# Mutating a minibinder against an HPt domain-containing protein

The target, an HPt domain-containing protein from Eubacteriales, is modelled with this sequence: MADTLKKVLTEYGVDMKKTMERFVGDEDLYAECLTKFLSDSSWPLLKNAYEHKEYKEMFEYAHTLKGVTGNLGLTPLYNAVSDMVGALRFEQYEKVDGLYELVEAELSRLLRVLGQSGEE

The starting design is a 63-residue minibinder: SPLTAEELMELLWTLMAAGAGFFPPDPYDPDEEPSEEERLRHPRRMARLIRMIRRARREERRQ

Predicted structure:
């Protein structure tokens, strides 16, 4: 894993030490999982479900993304997704617009930080 | 027959996705929360799958 990638992930909010311990120090495998996560179909499916106000479907995709973001150590995104999962689980749908906006914001910030790594 | 590295990667992905309640526990829905025992077991399951993937990739390269 490039030192630049570790630097930008740390800037984003990843505890790289604890995360790499979970991945048994396999930095290449972690980067592979991160790439798969960023291209995962759960994201467009979540967006489509949100646009159609299909809250039961939103819960399924958001719950998957919560698990993956937690294991990848993407703490700011994990926190946003977790709050949205909680609102969906307890049928607090009036909160979903604001929470979904936060999820998209943290995802966009992650992509921006990772784009800085790829440009260098 | 042993699983391929690709099949093991899919299992790792499934394990990560299923870990939604491991970080941290959700006190408002205890019926869907993993137990403390399950939370302690998750890192071991991750490590086991990762070591299996490493082994499978070494075997595939040797062929």

The site is largely helical. On the target, nonpolar residues such as Phe23, Leu29, Cys33, Phe37 and Val68 lie among polar and charged ones, including Arg22, Lys36, Asp40, Lys66, Asn71 and Arg89. The binder meets them with two helices and the loop between. All structures and binding outcomes here are computer predictions, not measurements. Each trial is built on and compared with the working design, the best so far, which is initially the starting design.

Trial 1. With Met46 changed to Arg in the binder's second helix, predicted binding is diminished. Methionine lies against target Arg22 and Phe23. Arginine gains a hydrogen bond to the backbone of target Arg22 but leaves the phenylalanine and brings two positive charges together. Binder Ala20 also loses target Lys66, and binder His42 its hydrogen bond to target Asn71. The new bond apparently cannot repay these costs, and Met46 stays.

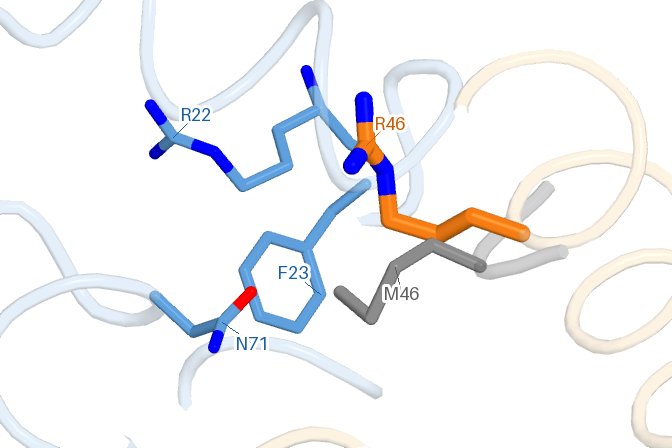
Met46 to Arg is shown with the old side chain in gray, the new one in orange, and target Arg22, Phe23 and Asn71 in blue. Only one of the repeated predictions is pictured each time, with dashes for its possible hydrogen bonds; only those that persist from model to model count as bonds in the text.

Trial 2. With Glu32 to Tyr introduced in the binder's loop, computed affinity holds about steady. The glutamate's salt bridge to target Arg89 disappears, and tyrosine finds no lasting partner. That bridge seems to matter little, perhaps because binder Asp26 and Asp29 pair with the same arginine. The mutation is not kept.

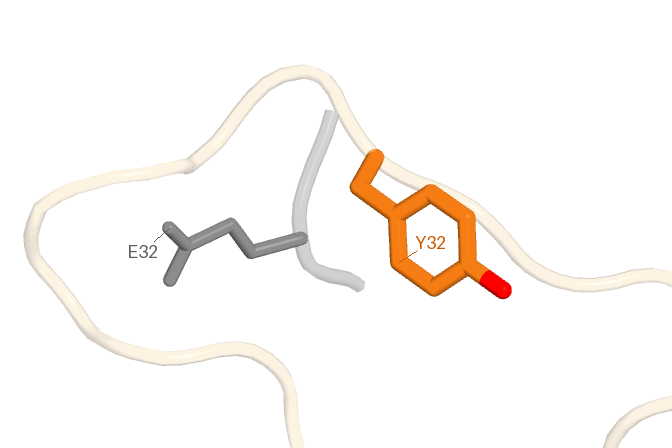
Binder Glu32 to Tyr is shown with the old binder laid onto the new pose and no target residue near enough to draw.

Trial 3. A variant combining Met9 to Phe, Trp13 to Tyr and Pro24 to Asp is predicted to be the stronger binder. In the first helix, Met9 touches only target Leu29, whereas the larger Phe9 also reaches target Glu32, Cys33 and Lys36. Tyr13 preserves the tryptophan's contacts with target Lys36, Phe37, Asp40 and Val68 and adds a hydrogen bond to the aspartate. In the loop, Asp24 trades the proline's contact with target Tyr78 for a salt bridge to target Lys66 and a hydrogen bond to target Ser82. Elsewhere, binder Met16 gains target Leu72, while binder Asp29 loses its bridge to target Arg89. Any of the three mutations could contribute, so none earns separate credit. All enter the working design.

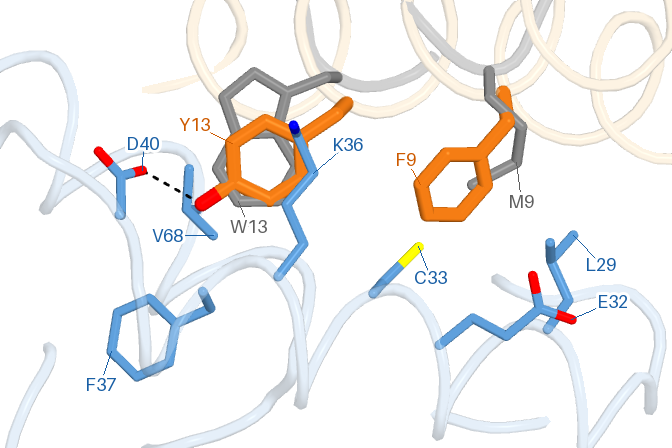
Trp13 to Tyr and Met9 to Phe are shown with target Leu29, Glu32, Cys33, Lys36, Phe37, Asp40 and Val68.

Trial 4. Met16 to His, in the first helix, leaves the binder's modelled hold far looser. Methionine fits among target Phe23, Cys33, Asn71 and Leu72. Histidine retains only the asparagine contact, backbone hydrogen bond included, and binder Ala20 and Phe23 lose contacts too. A rigid, polar ring probably suits this mostly nonpolar pocket less well than a flexible thioether. Met16 is retained.

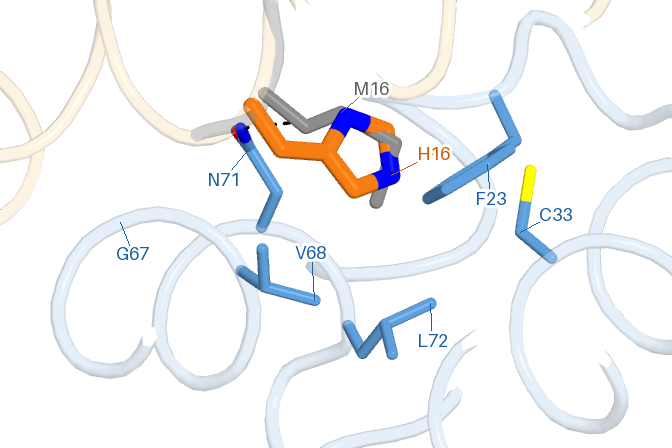
Met16 to His is shown with target Phe23, Cys33, Gly67, Val68, Asn71 and Leu72.

Trial 5. Met46 to Arg, now made in the triple mutant, produces looser predicted binding. Arginine again exchanges contact with target Phe23 for a hydrogen bond to the backbone of target Arg22. Binder Ala20 parts from target His63 and Lys66, and binder His42 loses its bond to target Asn71. A restored bridge from binder Asp29 to target Arg89 does not appear to compensate, and the mutation is dropped.

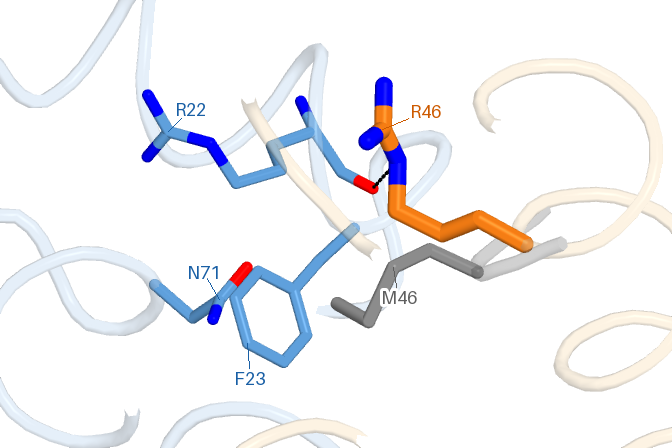
Met46 to Arg is shown beside target Arg22, Phe23 and Asn71.

Trial 6. Ile50 to Val, applied to the second helix, yields a binder predicted to be about equivalent to the working design. Valine is one carbon smaller but still meets target Phe23, Val24 and Leu29, which suggests that either branched, nonpolar side chain can cover this patch. Ile50 stays.

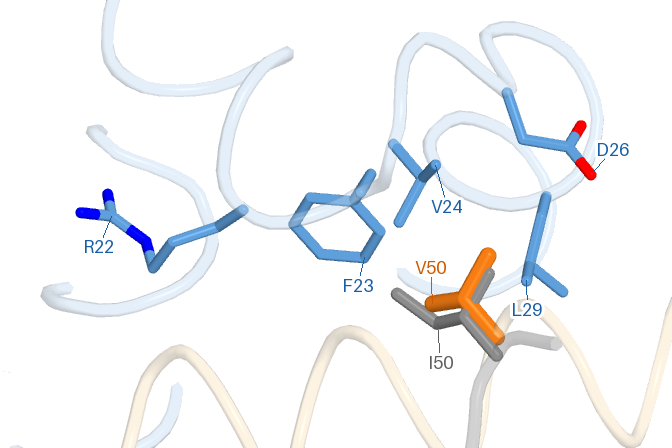
Ile50 to Val is shown with target Arg22, Phe23, Val24, Asp26 and Leu29.

Trial 7. In the presence of Asp31 to Leu in the binder's loop, computed binding appears essentially unaffected. Neither residue has a persistent contact with the target, which may be why exchanging a charge for a hydrocarbon matters so little. The working design is unchanged.

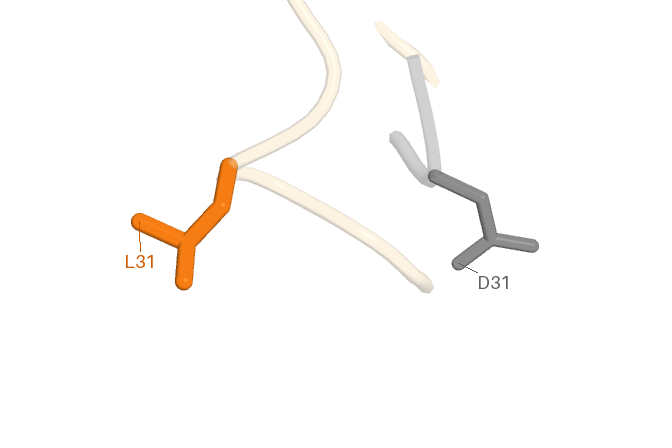
Asp31 to Leu is shown with the old binder laid onto the new pose and no target residue within drawing range.

Trial 8. With Leu15 to Phe introduced in the first helix, predicted affinity stays about level. Although it neighbors binder Met16, position 15 does not engage the target steadily with either side chain. Binder Met46 picks up a contact with target Asn71, to no evident benefit, and Leu15 remains.

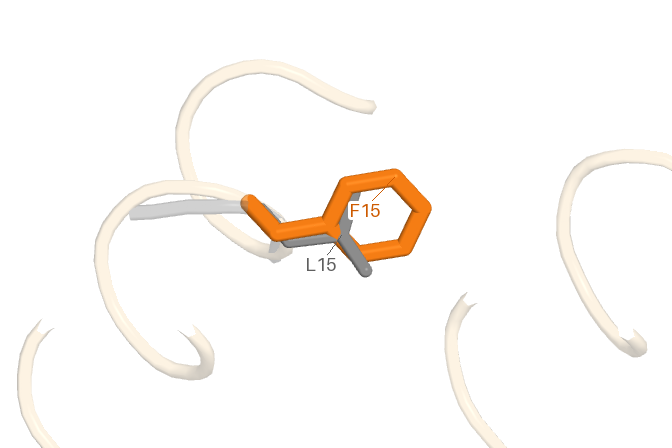
Leu15 to Phe is shown with no target residue close enough to draw.

Trial 9. The Glu32 to Tyr variant is built again, this time from the triple mutant, and is predicted to be the stronger binder. In this background neither glutamate nor tyrosine at this loop position holds on to any target residue, so the contacts do not explain the gain. Comparison with trial 2 suggests that a mutation's effect can depend on the rest of the sequence. Tyr32 joins the working design.

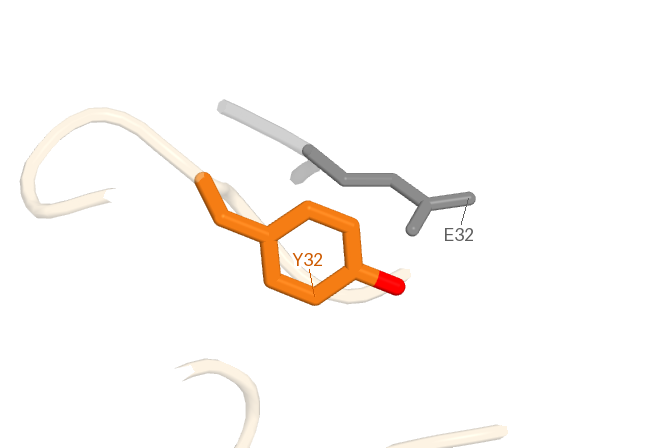
Binder Glu32 to Tyr is shown with the old binder superposed on the new pose and no target residue close enough to include.

Trial 10. Changing the binder's own Phe23 to Val leaves its predicted hold looser. From the first helix, the ring spans target Arg22, Gly70, Asn71 and Tyr78. Valine maintains none of these contacts, presumably because it lacks the reach and the broad, flat face. The phenylalanine stays.

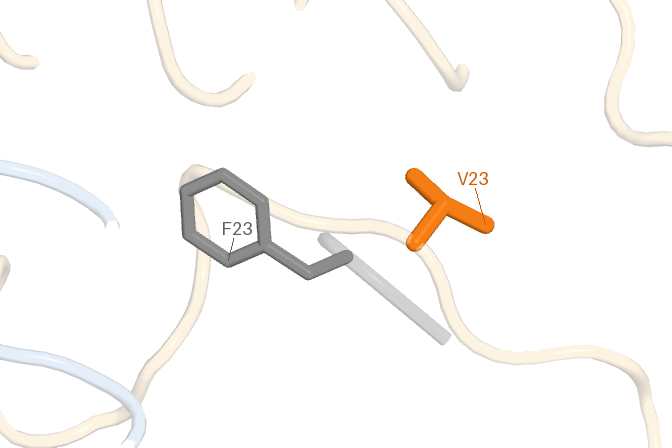
Binder Phe23 to Val is shown with the old binder laid onto the new pose and no target residue near enough to draw.

Trial 11. Ile50 to Val, repeated with binder Tyr32 present, produces roughly equivalent modelled binding. Valine again covers target Phe23, Val24 and Leu29. Binder Met46 slips away from target Arg22 without apparent cost, hinting that this is the less important of its contacts. Valine is not adopted.

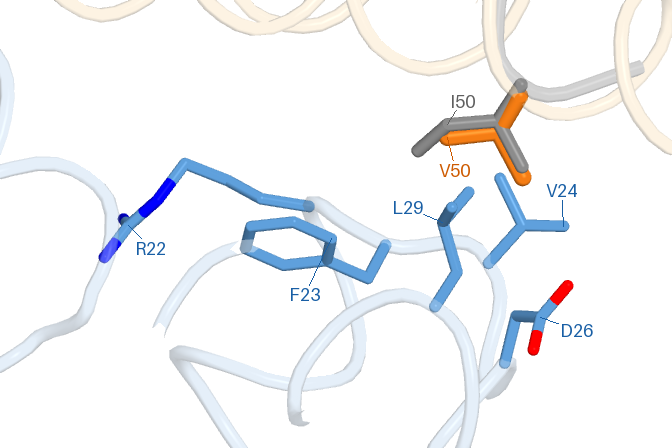
Ile50 to Val is shown among target Arg22, Phe23, Val24, Asp26 and Leu29.

Trial 12. Met16 to His, applied to the present working design, yields a far looser binder in the prediction. Histidine keeps the backbone hydrogen bond to target Asn71 and this time also touches target Phe23, yet it still misses target Cys33 and Leu72. Both histidine trials share that loss, which points to incomplete filling of the pocket. Met16 remains.

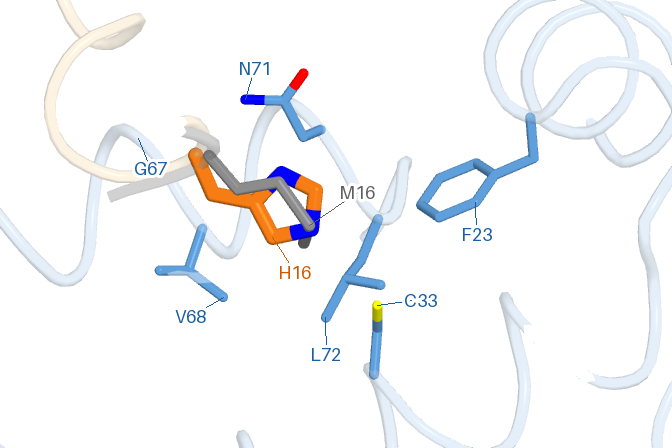
Met16 to His is shown among target Phe23, Cys33, Gly67, Val68, Asn71 and Leu72.

Trial 13. With Met46 to Arg in the present working design, predicted binding is greatly diminished. Arginine once more bonds to the backbone of target Arg22 and abandons target Phe23. Binder Ala20 loses target His63 and Lys66, and binder Phe23 loses target Gly70. New salt bridges, from binder Asp29 to target Lys66 and binder Asp31 to target Arg89, seem a poor substitute for that packing. The mutation is discarded.

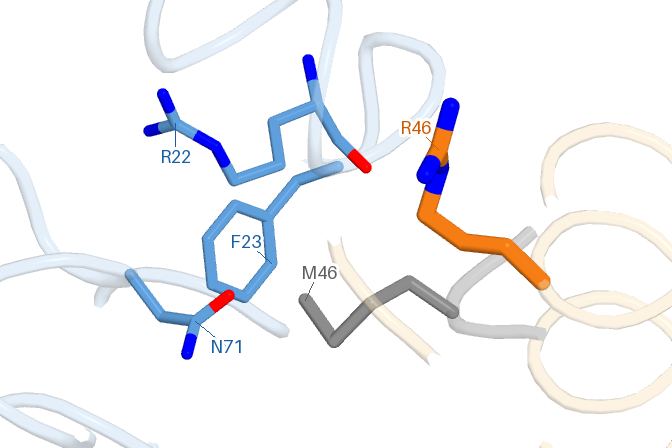
Met46 to Arg is shown near target Arg22, Phe23 and Asn71.

Trial 14. With Tyr13 to Gln introduced, the binder's computed affinity holds about steady. Glutamine touches only target Lys36, giving up target Phe37, Val68 and Asp40 along with the hydrogen bond, and binder Met16 loses target Leu72. The tyrosine's contacts thus appear less necessary than their extent suggests. With no gain from the change, Tyr13 stays.

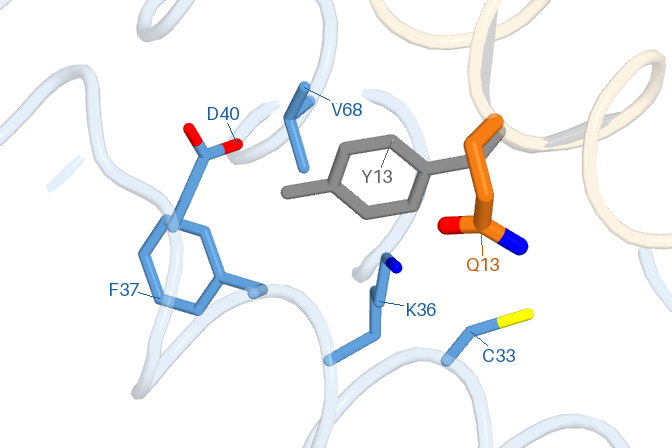
Tyr13 to Gln is shown with target Cys33, Lys36, Phe37, Asp40 and Val68.

Trial 15. The Tyr13 to Glu variant is predicted to bind about as well as the working design. Glutamate merely grazes target Lys36, and binder Glu10 loses its salt bridge to that lysine. A new backbone hydrogen bond between binder Met16 and target Val68, with added packing of binder Asp24 against target Lys66, may offset this. Since glutamine is also accepted, the simpler inference is that position 13 is permissive. The mutation is not kept.

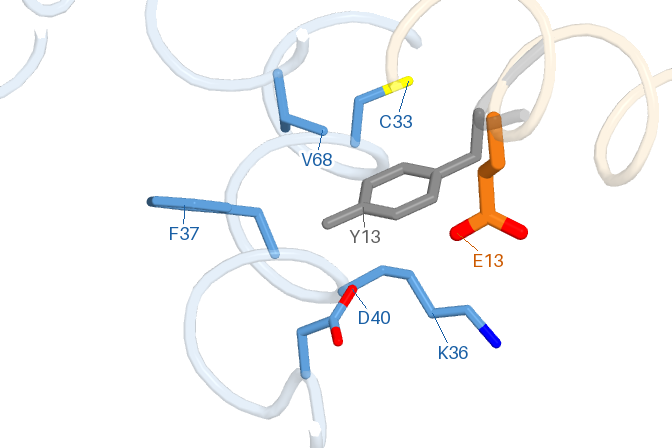
Tyr13 to Glu is shown with target Cys33, Lys36, Phe37, Asp40 and Val68.

Trial 16. Met46 to Tyr leaves the binder's modelled hold far looser. The ring rests against target Asn71 in place of target Arg22 and Phe23. In the first helix, binder Met16, Ala20 and Phe23 lose target Leu72, His63 and Arg22, respectively. Tyrosine is uncharged, so charge repulsion alone is unlikely to explain this position's sensitivity, and shape probably matters. Met46 stays.

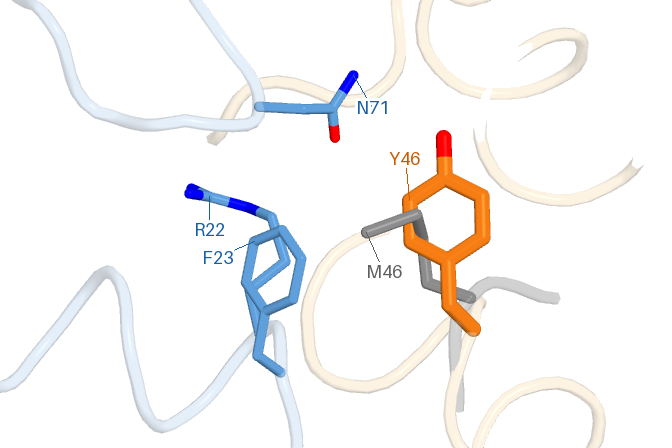
Met46 to Tyr is shown with target Arg22, Phe23 and Asn71.

Trial 17. Met46 to Glu in the binder produces much looser predicted binding. Glutamate touches target Arg22 but forms no salt bridge despite its opposite charge, and it misses target Phe23. Binder Ala20 loses target His63 and Lys66, and binder Phe23 loses target Gly70. Every replacement tried at position 46, whether positive, aromatic or negative, forfeits target Phe23 and disturbs binder Ala20, suggesting that methionine helps seat both helices. It is retained.

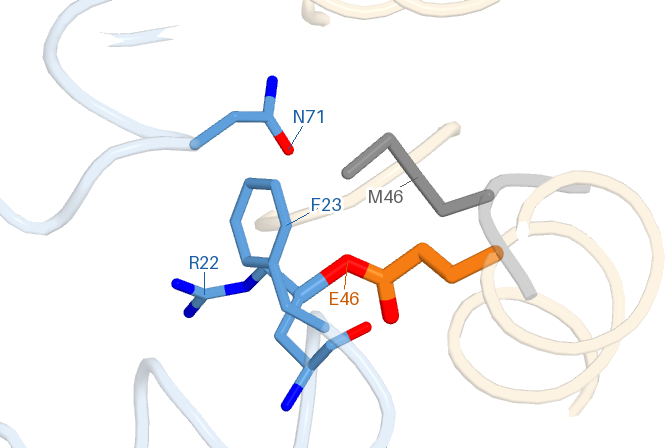
Met46 to Glu is shown with target Arg22, Phe23 and Asn71.

The best design overall comes from trial 9 and is predicted to bind more tightly than the start, with a confidently modelled interface. It carries Met9 to Phe, Trp13 to Tyr, Pro24 to Asp and Glu32 to Tyr: SPLTAEELFELLYTLMAAGAGFFDPDPYDPDYEPSEEERLRHPRRMARLIRMIRRARREERRQ

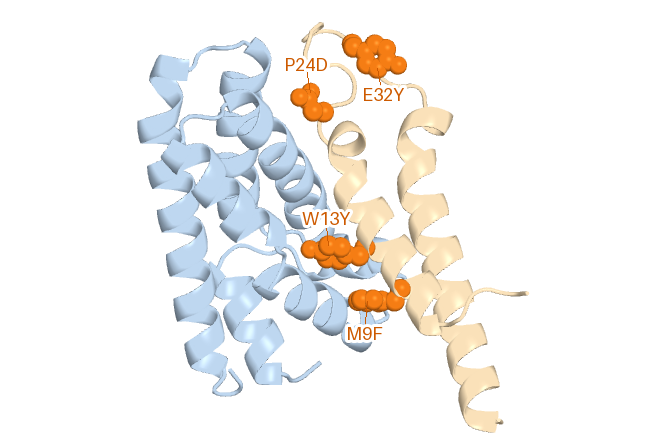
The final complex is shown with the target in pale blue, the binder in pale orange, and the side chains that differ from the start as orange spheres.

Against this target, the predictions favor well-fitted nonpolar packing at three binder positions: a flexible methionine at 16 among target Phe23, Cys33 and Leu72, another at 46 against target Phe23, and an aromatic ring at 23 reaching target Gly70, Asn71 and Tyr78. They also favor binder Phe9, Tyr13 and Asp24 as a set and, in that background, Tyr32, for reasons the contacts leave open. Binder position 13 tolerates glutamine or glutamate and position 50 accepts isoleucine or valine, while the changes tried at 15 and 31 make little difference. The predictions argue against histidine at 16, a short side chain such as valine at 23, and charged or bulky aromatic residues at 46, even where new hydrogen bonds or salt bridges come with the change.